Binder design against a Winkia ClpS core domain protein

The target is the adaptor protein ClpS core domain-containing protein from Winkia.

Target sequence: MRPKLAAQHVWSVQIWDDPVNLDPYLQRVLVKQFGLSLEAATERVALLRTRGKVSVATGPRERAEAIAAALHEYGISATVSQQFGD

Starting minibinder sequence: MSLDELIEALARNARRNRRQTSEIFRRRGDREGERRSLRRQDEAAVEILPLLVEELGVDDPAAALARFREALAQ

Predicted complex (target, then binder):
Amino acid sequence: MRPKLAAQHVWSVQIWDDPVNLDPYLQRVLVKQFGLSLEAATERVALLRTRGKVSVATGPRERAEAIAAALHEYGISATVSQQFGD
Amino acid sequence: MSLDELIEALARNARRNRRQTSEIFRRRGDREGERRSLRRQDEAAVEILPLLVEELGVDDPAAALARFREALAQ
């Protein structure tokens, strides 16, 4: 018997607003290292400033953790969290 | 925002990121990966600070870097 687990397999990588992550730097990292278009990166940074955090990736736990560690190597505040349906 | 506030925010962010990175790699049993990642984080902090100092117009970038490294050690 299989429980409701679809949301348990999705982990989100969130970056957090702080004074050290200036817009041009964040955009550059998102474009060059994480493959976003400049337009998408610009939108994600704008959301970050408005909401205090923004999701930049989702996936299995191991992938989300690798992305978060990579963001830390760029000096970007990042966390992983498990997404929930409730 | 003052230079002191920026340095403190940088240091607090760096310490949080280092702890979370260590948690990730230690859970996987990957001590070499942990050391490599922490070294790269230190290098990135050194690279990022001059950019922030330039944007904010700080007079003494070398002093700002020294203070950041001191705050990071806390």
């Amino acid at each position: 018997m299989r429980p409701k687990l679809a949301a348990q397999h999705v982990w989100s990588v969130q970056i957090w607003d702080d004074p050290v992550n200036l817009d041009p730097y964040l955009q550059r990292v998102l474009v060059k290292q994480f493959g976003l278009s400049l337009e998408a990166a610009t939108e994600r940074v704008a959301l970050l400033r408005t909401r205090g955090k923004v999701s930049v990736a989702t996936g299995p736990r191991e992938r989300a953790e690798a992305i978060a560690a990579a963001l830390h190597e760029y000096g970007i505040s990042a966390t992983v969290s498990q997404q929930f349906g409730d | 925002m003052s230079l002191d506030e920026l340095i403190e925010a940088l240091a607090r962010n760096a310490r949080r990121n280092r702890r979370q990175t260590s948690e990730i790699f230690r859970r996987r049993g990957d001590r070499e990966g942990e050391r490599r990642s922490l070294r790269r984080q230190d290098e990135a902090a050194v690279e990022i600070l001059p950019l922030l100092v330039e944007e904010l117009g700080v007079d003494d970038p070398a002093a700002a870097l020294a203070r950041f490294r001191e705050a990071l050690a806390q």

All structures here are computed rather than measured, so read every effect on binding as a prediction.

Step 1 changes binder glutamine 20 to tyrosine, in helix 1. Predicted affinity is essentially unaltered. The glutamine only grazes target His72, Ala78 and Thr79, while the tyrosine rests against His72 and Thr79 and hydrogen-bonds to the Val80 backbone. The added contact brings no evident benefit, and the starting design remains the baseline.

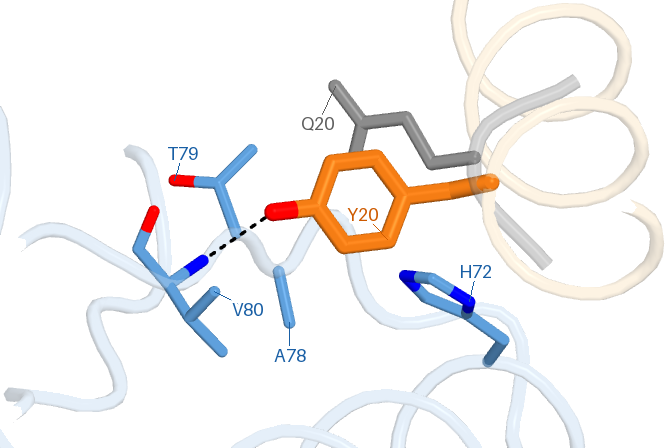
Glutamine 20 to tyrosine, with the old side chain gray, the new one orange, and target His72, Ala78, Thr79 and Val80 blue. In every panel, a dashed line is a polar contact in that particular model; the discussion ignores those that don't recur across predictions.

Step 2 changes binder glutamate 55 to alanine, in helix 2. Put simply, the binder is predicted to stick less tightly. Glutamate lies against target Leu22, a contact alanine loses, probably because it is too short. Binder Arg16 also loses its hydrogen bond to target Ser77. Glu55 stays.

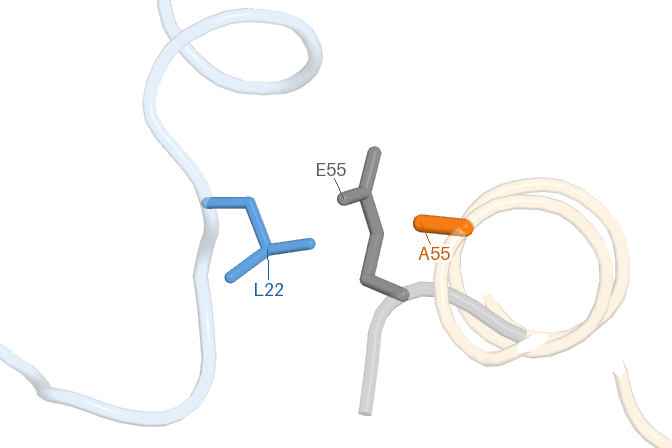
Glutamate 55 to alanine, with target Leu22.

Step 3 changes binder arginine 40 to methionine, in helix 2. Benchmarked against the baseline, the variant ranks about equally for predicted binding. Methionine still leans on target Glu73 but cannot form arginine's salt bridge, suggesting that this charge pair adds little. The change is not kept.

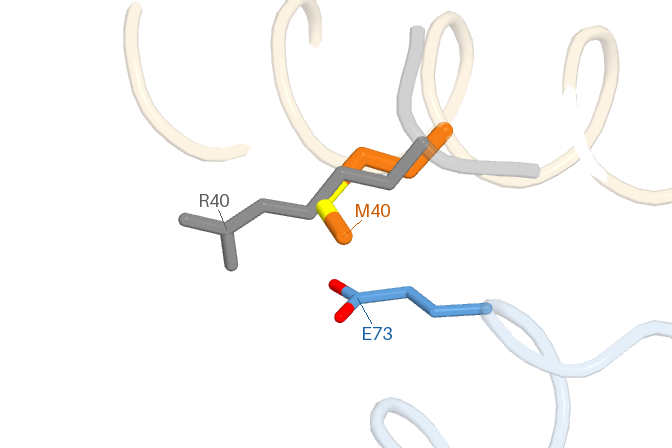
Arginine 40 to methionine, with target Glu73.

Step 4 changes binder serine 37 to tyrosine, in helix 2. The binder's modelled hold on the target is far weaker. Serine hydrogen-bonds to target Glu73, whereas the variant cannot be placed reliably on the target. A bulky ring may not fit where the small hydroxyl sits. Ser37 stays.

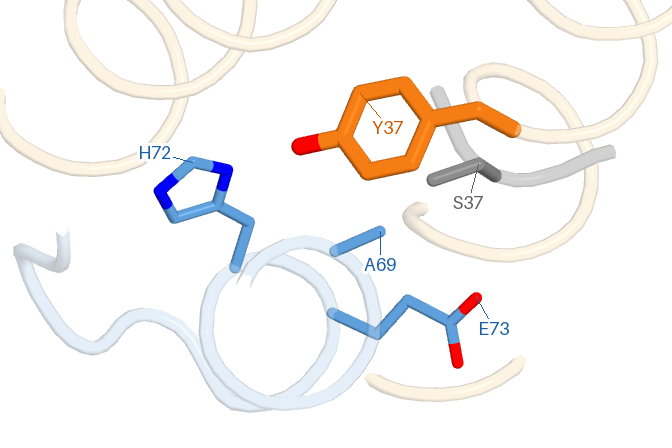
Serine 37 to tyrosine, with target Ala69, His72 and Glu73.

Step 5 changes binder glutamine 41 to tyrosine, in helix 2. On a quick pass, this seems to hurt predicted binding. Glutamine sits against target His72 and Glu73. The variant's bound arrangement is uncertain, so crowding by the ring is only a possible explanation. The baseline stands.

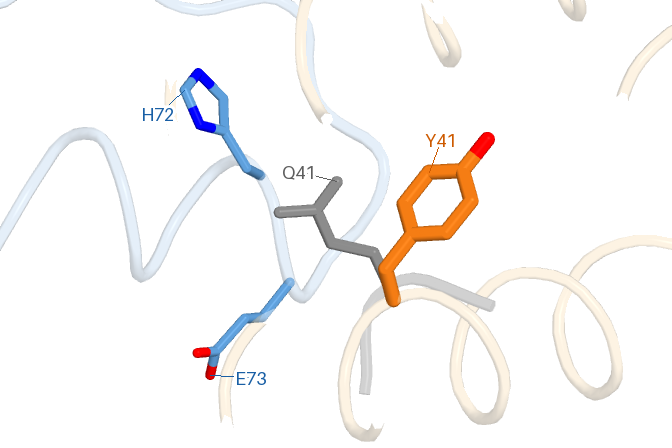
Glutamine 41 to tyrosine, overlaid on the earlier design's pose, with target His72 and Glu73.

Step 6 changes binder leucine 10 to valine, isoleucine 24 to glutamate, phenylalanine 25 to tryptophan and arginine 28 to serine, all in helix 1. The computed strength of binding shrinks. In the baseline, Leu10 meets target Val20, Ile24 meets target Glu65, and Phe25 brushes target Ala69. Binder Arg28 forms a salt bridge with target Glu65 and a hydrogen bond to the Glu62 backbone. The variant has no dependable placement. Its new glutamate might repel target Glu65, but no single change can be blamed, and all are dropped.

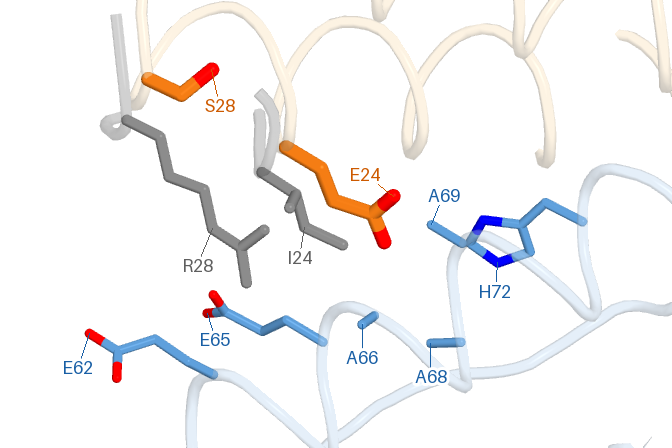
Isoleucine 24 to glutamate and arginine 28 to serine, with target residues including Glu62, Glu65 and Ala69.

Step 7 changes binder arginine 28 to valine. Expected affinity stays in the same class. Valine gives up both the salt bridge to target Glu65 and the hydrogen bond to the Glu62 backbone. These seem dispensable, perhaps because water competes for such polar partners. The baseline keeps its arginine.

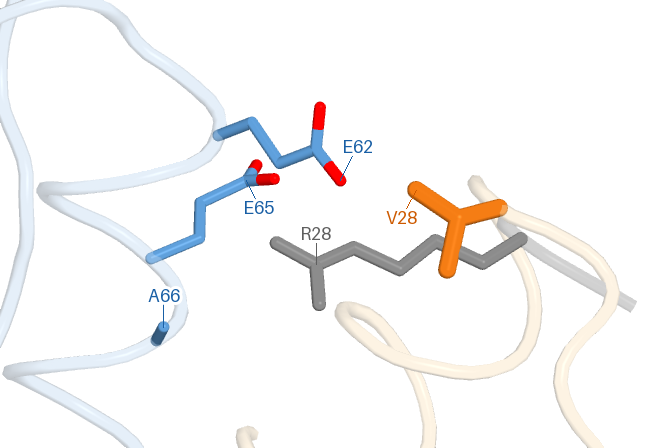
Arginine 28 to valine, with target Glu62, Glu65 and Ala66.

Step 8 changes binder glutamine 41 to isoleucine. In plain terms, the binder is predicted to stick far more tightly. Isoleucine contacts the same target residues, His72 and Glu73, and binder Asn13 gains contact with target Val20. A compact nonpolar side chain may fit against the histidine ring and the glutamate's carbon stem without the cost of burying an amide or accommodating tyrosine's bulk. This variant becomes the baseline.

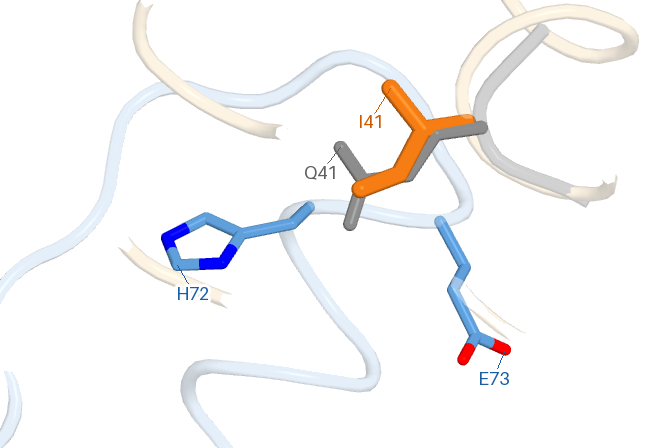
Glutamine 41 to isoleucine, with target His72 and Glu73.

Step 9 changes binder leucine 72 to tyrosine, in helix 3. Set against the baseline, the variant ranks higher for predicted binding. Neither side chain makes lasting contact with the target. Elsewhere, binder Arg27 stops pressing on target Arg61, though their like charges stay close. The contacts do not clearly explain the gain. Tyr72 is carried forward.

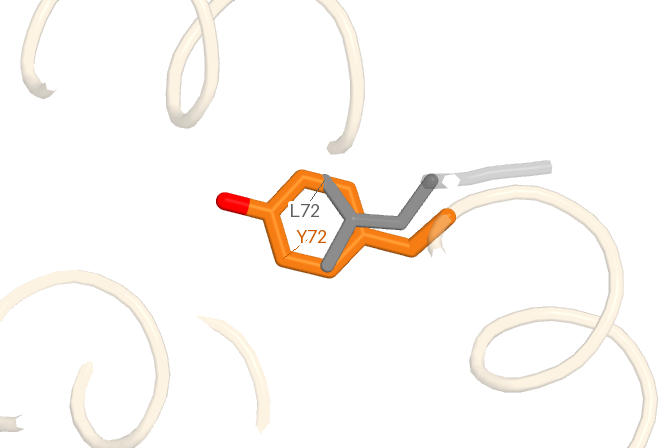
Leucine 72 to tyrosine, with no target residue near enough to draw.

Step 10 changes binder isoleucine 48 to tyrosine, in helix 2. In this variant, the predicted grip on the target is much weaker. Isoleucine nestles against target Tyr25 and Gly75, while tyrosine keeps only Tyr25. Binder Leu51 also leaves target Tyr25, and binder Asn13 loses its hydrogen bond to target Asp18. The ring probably disrupts a close fit. Ile48 stays.

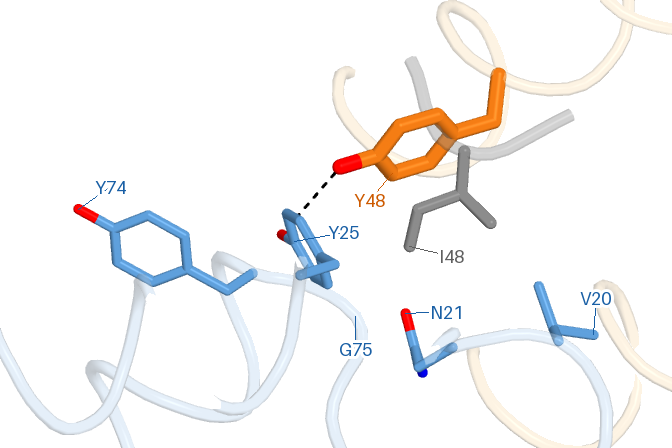
Isoleucine 48 to tyrosine, with target Val20, Asn21, Tyr25, Tyr74 and Gly75.

Step 11 changes binder leucine 10 to isoleucine, asparagine 17 to leucine and arginine 27 to glycine in helix 1, and leucine 51 to tyrosine in helix 2. At a glance, the set seems to hurt modelled binding badly. Position 10 keeps target Val20, and position 17 extends from target His72 to Gly75, Ile76 and Ser77. Position 27 loses its salt bridge to target Glu65, and position 51 loses target Tyr25. Elsewhere, binder Gln20 and Thr21 gain contacts, but Asn13 loses hydrogen bonds and Ile41 parts from target Glu73. Lost packing or a helix loosened by glycine could contribute, though the effects cannot be separated. None is kept.

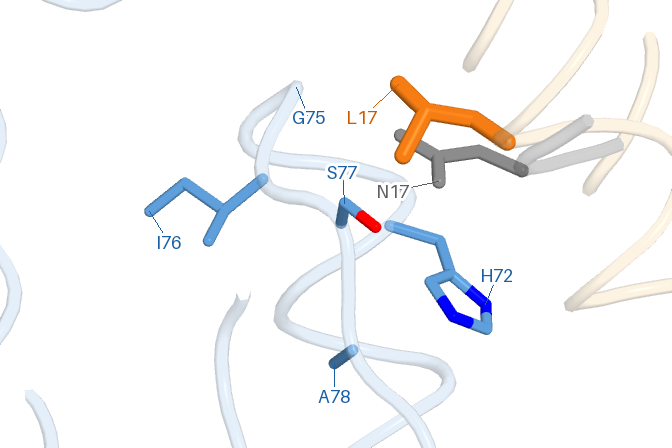
Asparagine 17 to leucine, with target His72, Gly75, Ile76, Ser77 and Ala78.

Step 12 changes binder glutamate 43 to arginine, in helix 2. Computed affinity is about unaltered. Neither residue steadily engages the target, which may be why the charge reversal is tolerated. Binder Asn17 gains a hydrogen bond to the target Ile76 backbone as binder Asn13 loses its bond to target Ser77. The baseline stands.

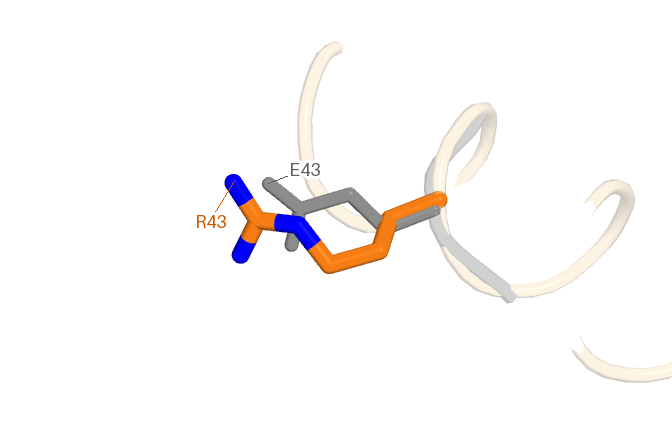
Glutamate 43 to arginine, with no target residue within drawing range.

Step 13 changes binder leucine 6 to isoleucine and isoleucine 24 to tyrosine in helix 1, and isoleucine 41 to glutamine and alanine 44 to valine in helix 2. Simply put, the binder is expected to stick far less tightly. Position 6 loses its faint touch on target Pro19 and Val20, while position 24 spreads from target Glu65 onto Ala66 and Ala69. Position 41 keeps its partners, and position 44 stays on target Tyr74. Binder Asn13 leaves target Val20, and binder Thr21 loses its hydrogen bond to target His72. Given step 8, restoring glutamine probably contributes, but the other changes may too. The set is dropped.

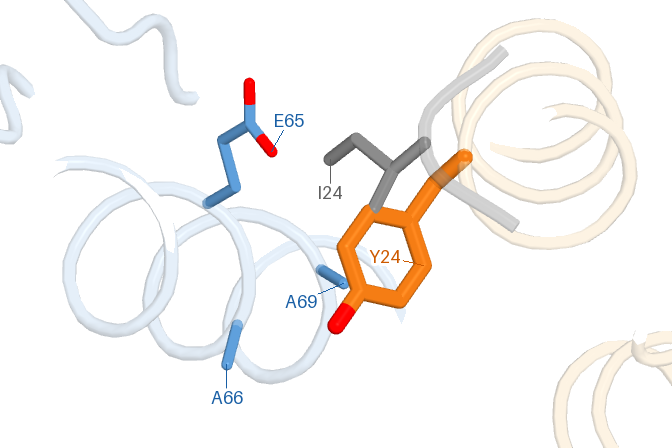
Isoleucine 24 to tyrosine, with target Glu65, Ala66 and Ala69.

Step 14 changes binder asparagine 17 to arginine. Compared with the baseline, the variant ranks lower for predicted binding. Asparagine rests on target His72. Arginine adds contacts with target Gly75, Ile76 and Ser77, a hydrogen bond to Ser77 and a salt bridge to Asp18. However, binder Asn13 loses target Val20 and Ser77, so the longer side chain may be displacing its neighbour one helical turn away. Asn17 stays.

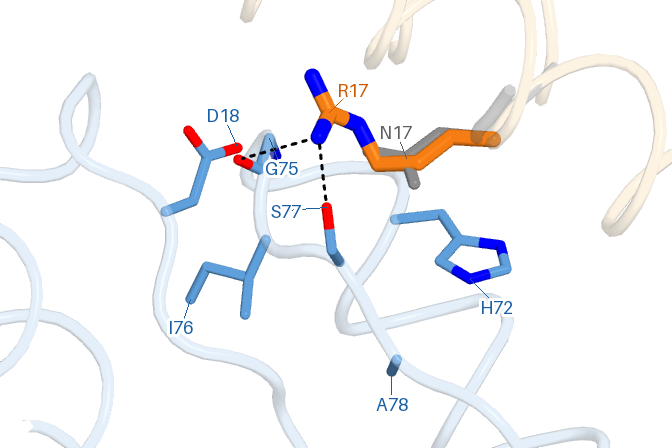
Asparagine 17 to arginine, with target residues including Asp18, His72 and Ser77.

Step 15 changes binder glutamate 55 to tyrosine. The binder's modelled hold is about unchanged. Tyrosine preserves the contact with target Leu22 that alanine loses, suggesting that reach matters more than charge here. Binder Leu6 gains target Pro19 and binder Asn17 bonds to the target Ile76 backbone, without evident benefit. The change is not kept.

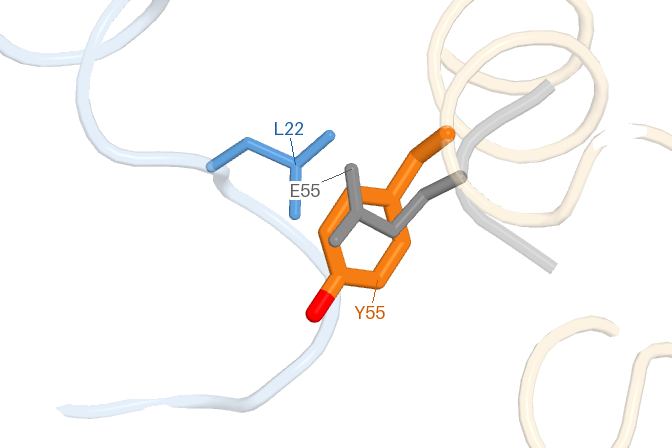
Glutamate 55 to tyrosine, with target Leu22.

Step 16 changes binder methionine 1 to leucine, in the N-terminal loop. On a quick look, this seems neutral for predicted binding. Both nonpolar side chains lie on target Pro19. Binder Asn17 gains its bond to the target Ile76 backbone, while binder Asn13 loses hydrogen bonds to target Asp18 and Ser77, which suggests those are not essential. Met1 stays.

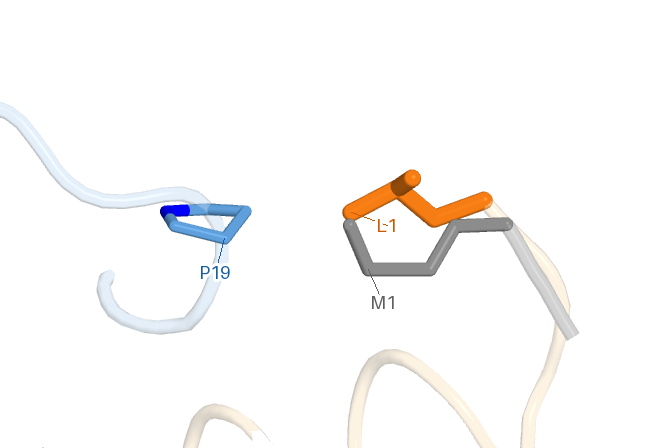
Methionine 1 to leucine, with target Pro19.

Step 17 changes binder arginine 40 to lysine, proline 50 to glycine and glutamate 55 to histidine in helix 2, and proline 61 to phenylalanine in helix 3. The predicted strength of binding grows. Lys40 touches target Glu73 without the salt bridge, His55 keeps target Leu22, and positions 50 and 61 have no stable target contact before or after. Binder Glu47 gains a salt bridge with target Arg28, and the Leu6 and Asn17 contacts of step 15 reappear. Removing helical prolines may let the binder settle better, but no change is isolated. All four enter the baseline.

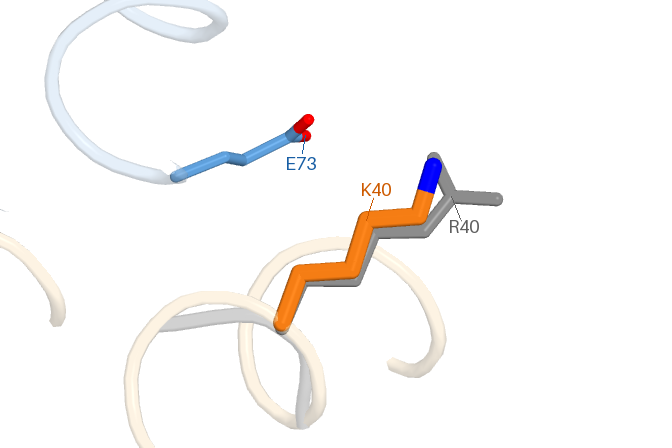
Arginine 40 to lysine, with target Glu73.

Step 18 changes binder arginine 27 to glutamine, in helix 1. The predicted affinity class is unaltered. Arginine pairs with target Glu65 but sits near the positive target Arg61, whereas glutamine only skims both. Lost attraction and relieved repulsion may cancel. Arg27 stays.

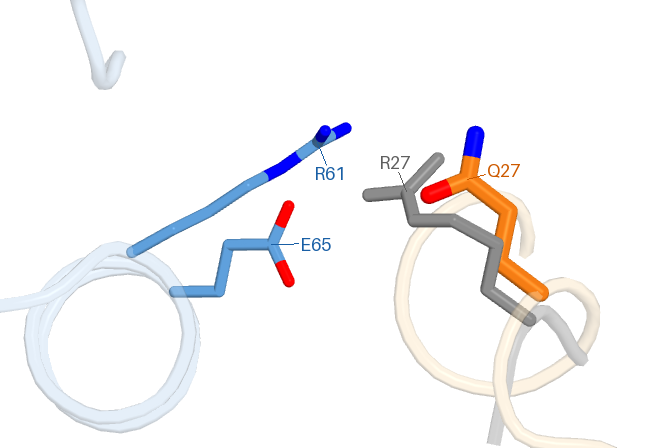
Arginine 27 to glutamine, with target Arg61 and Glu65.

The best design is the one from step 17, carrying Lys40, Ile41, Gly50, His55, Phe61 and Tyr72. It ranks far above the start for predicted binding, and its interface is modelled with confidence.

Final sequence: MSLDELIEALARNARRNRRQTSEIFRRRGDREGERRSLRKIDEAAVEILGLLVEHLGVDDFAAALARFREAYAQ

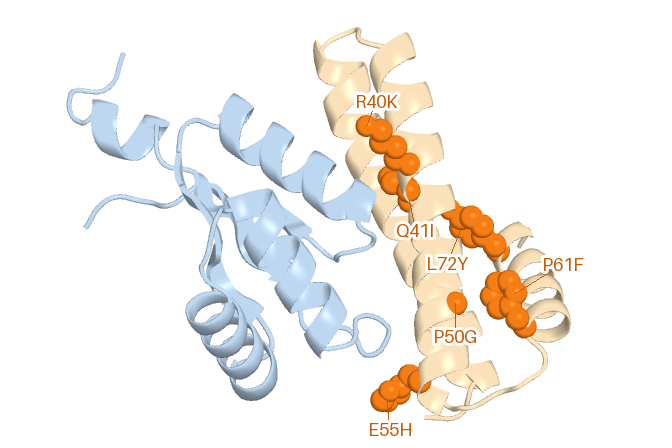
The whole final complex, with the target pale blue, the binder pale orange and side chains that differ from the start as orange spheres.

The predictions favor compact nonpolar side chains on binder helix 2, above all Ile41 against target His72 and Glu73, and Ile48 against target Val20, Tyr25 and Gly75. Binder Leu10, Ala44, Leu51 and Leu52 extend that packing, though none is tested alone. Binder position 37 appears to need a small residue such as serine, and position 55 one long enough to reach target Leu22. On helix 1, the favored arrangement has short polar side chains, Asn13, Asn17 and Thr21, along target His72 and the Gly75 to Ser77 loop, with Asn13 also touching target Val20. Binder Tyr72 and the set that removes the prolines are worth keeping, although the reasons are uncertain.

The predictions disfavor tyrosine at binder positions 37, 41 and 48, arginine at 17 and alanine at 55. The salt bridges from binder positions 27, 28 and 40 each appear expendable, so this target seems to reward a close fit more than extra bulk or charge pairing.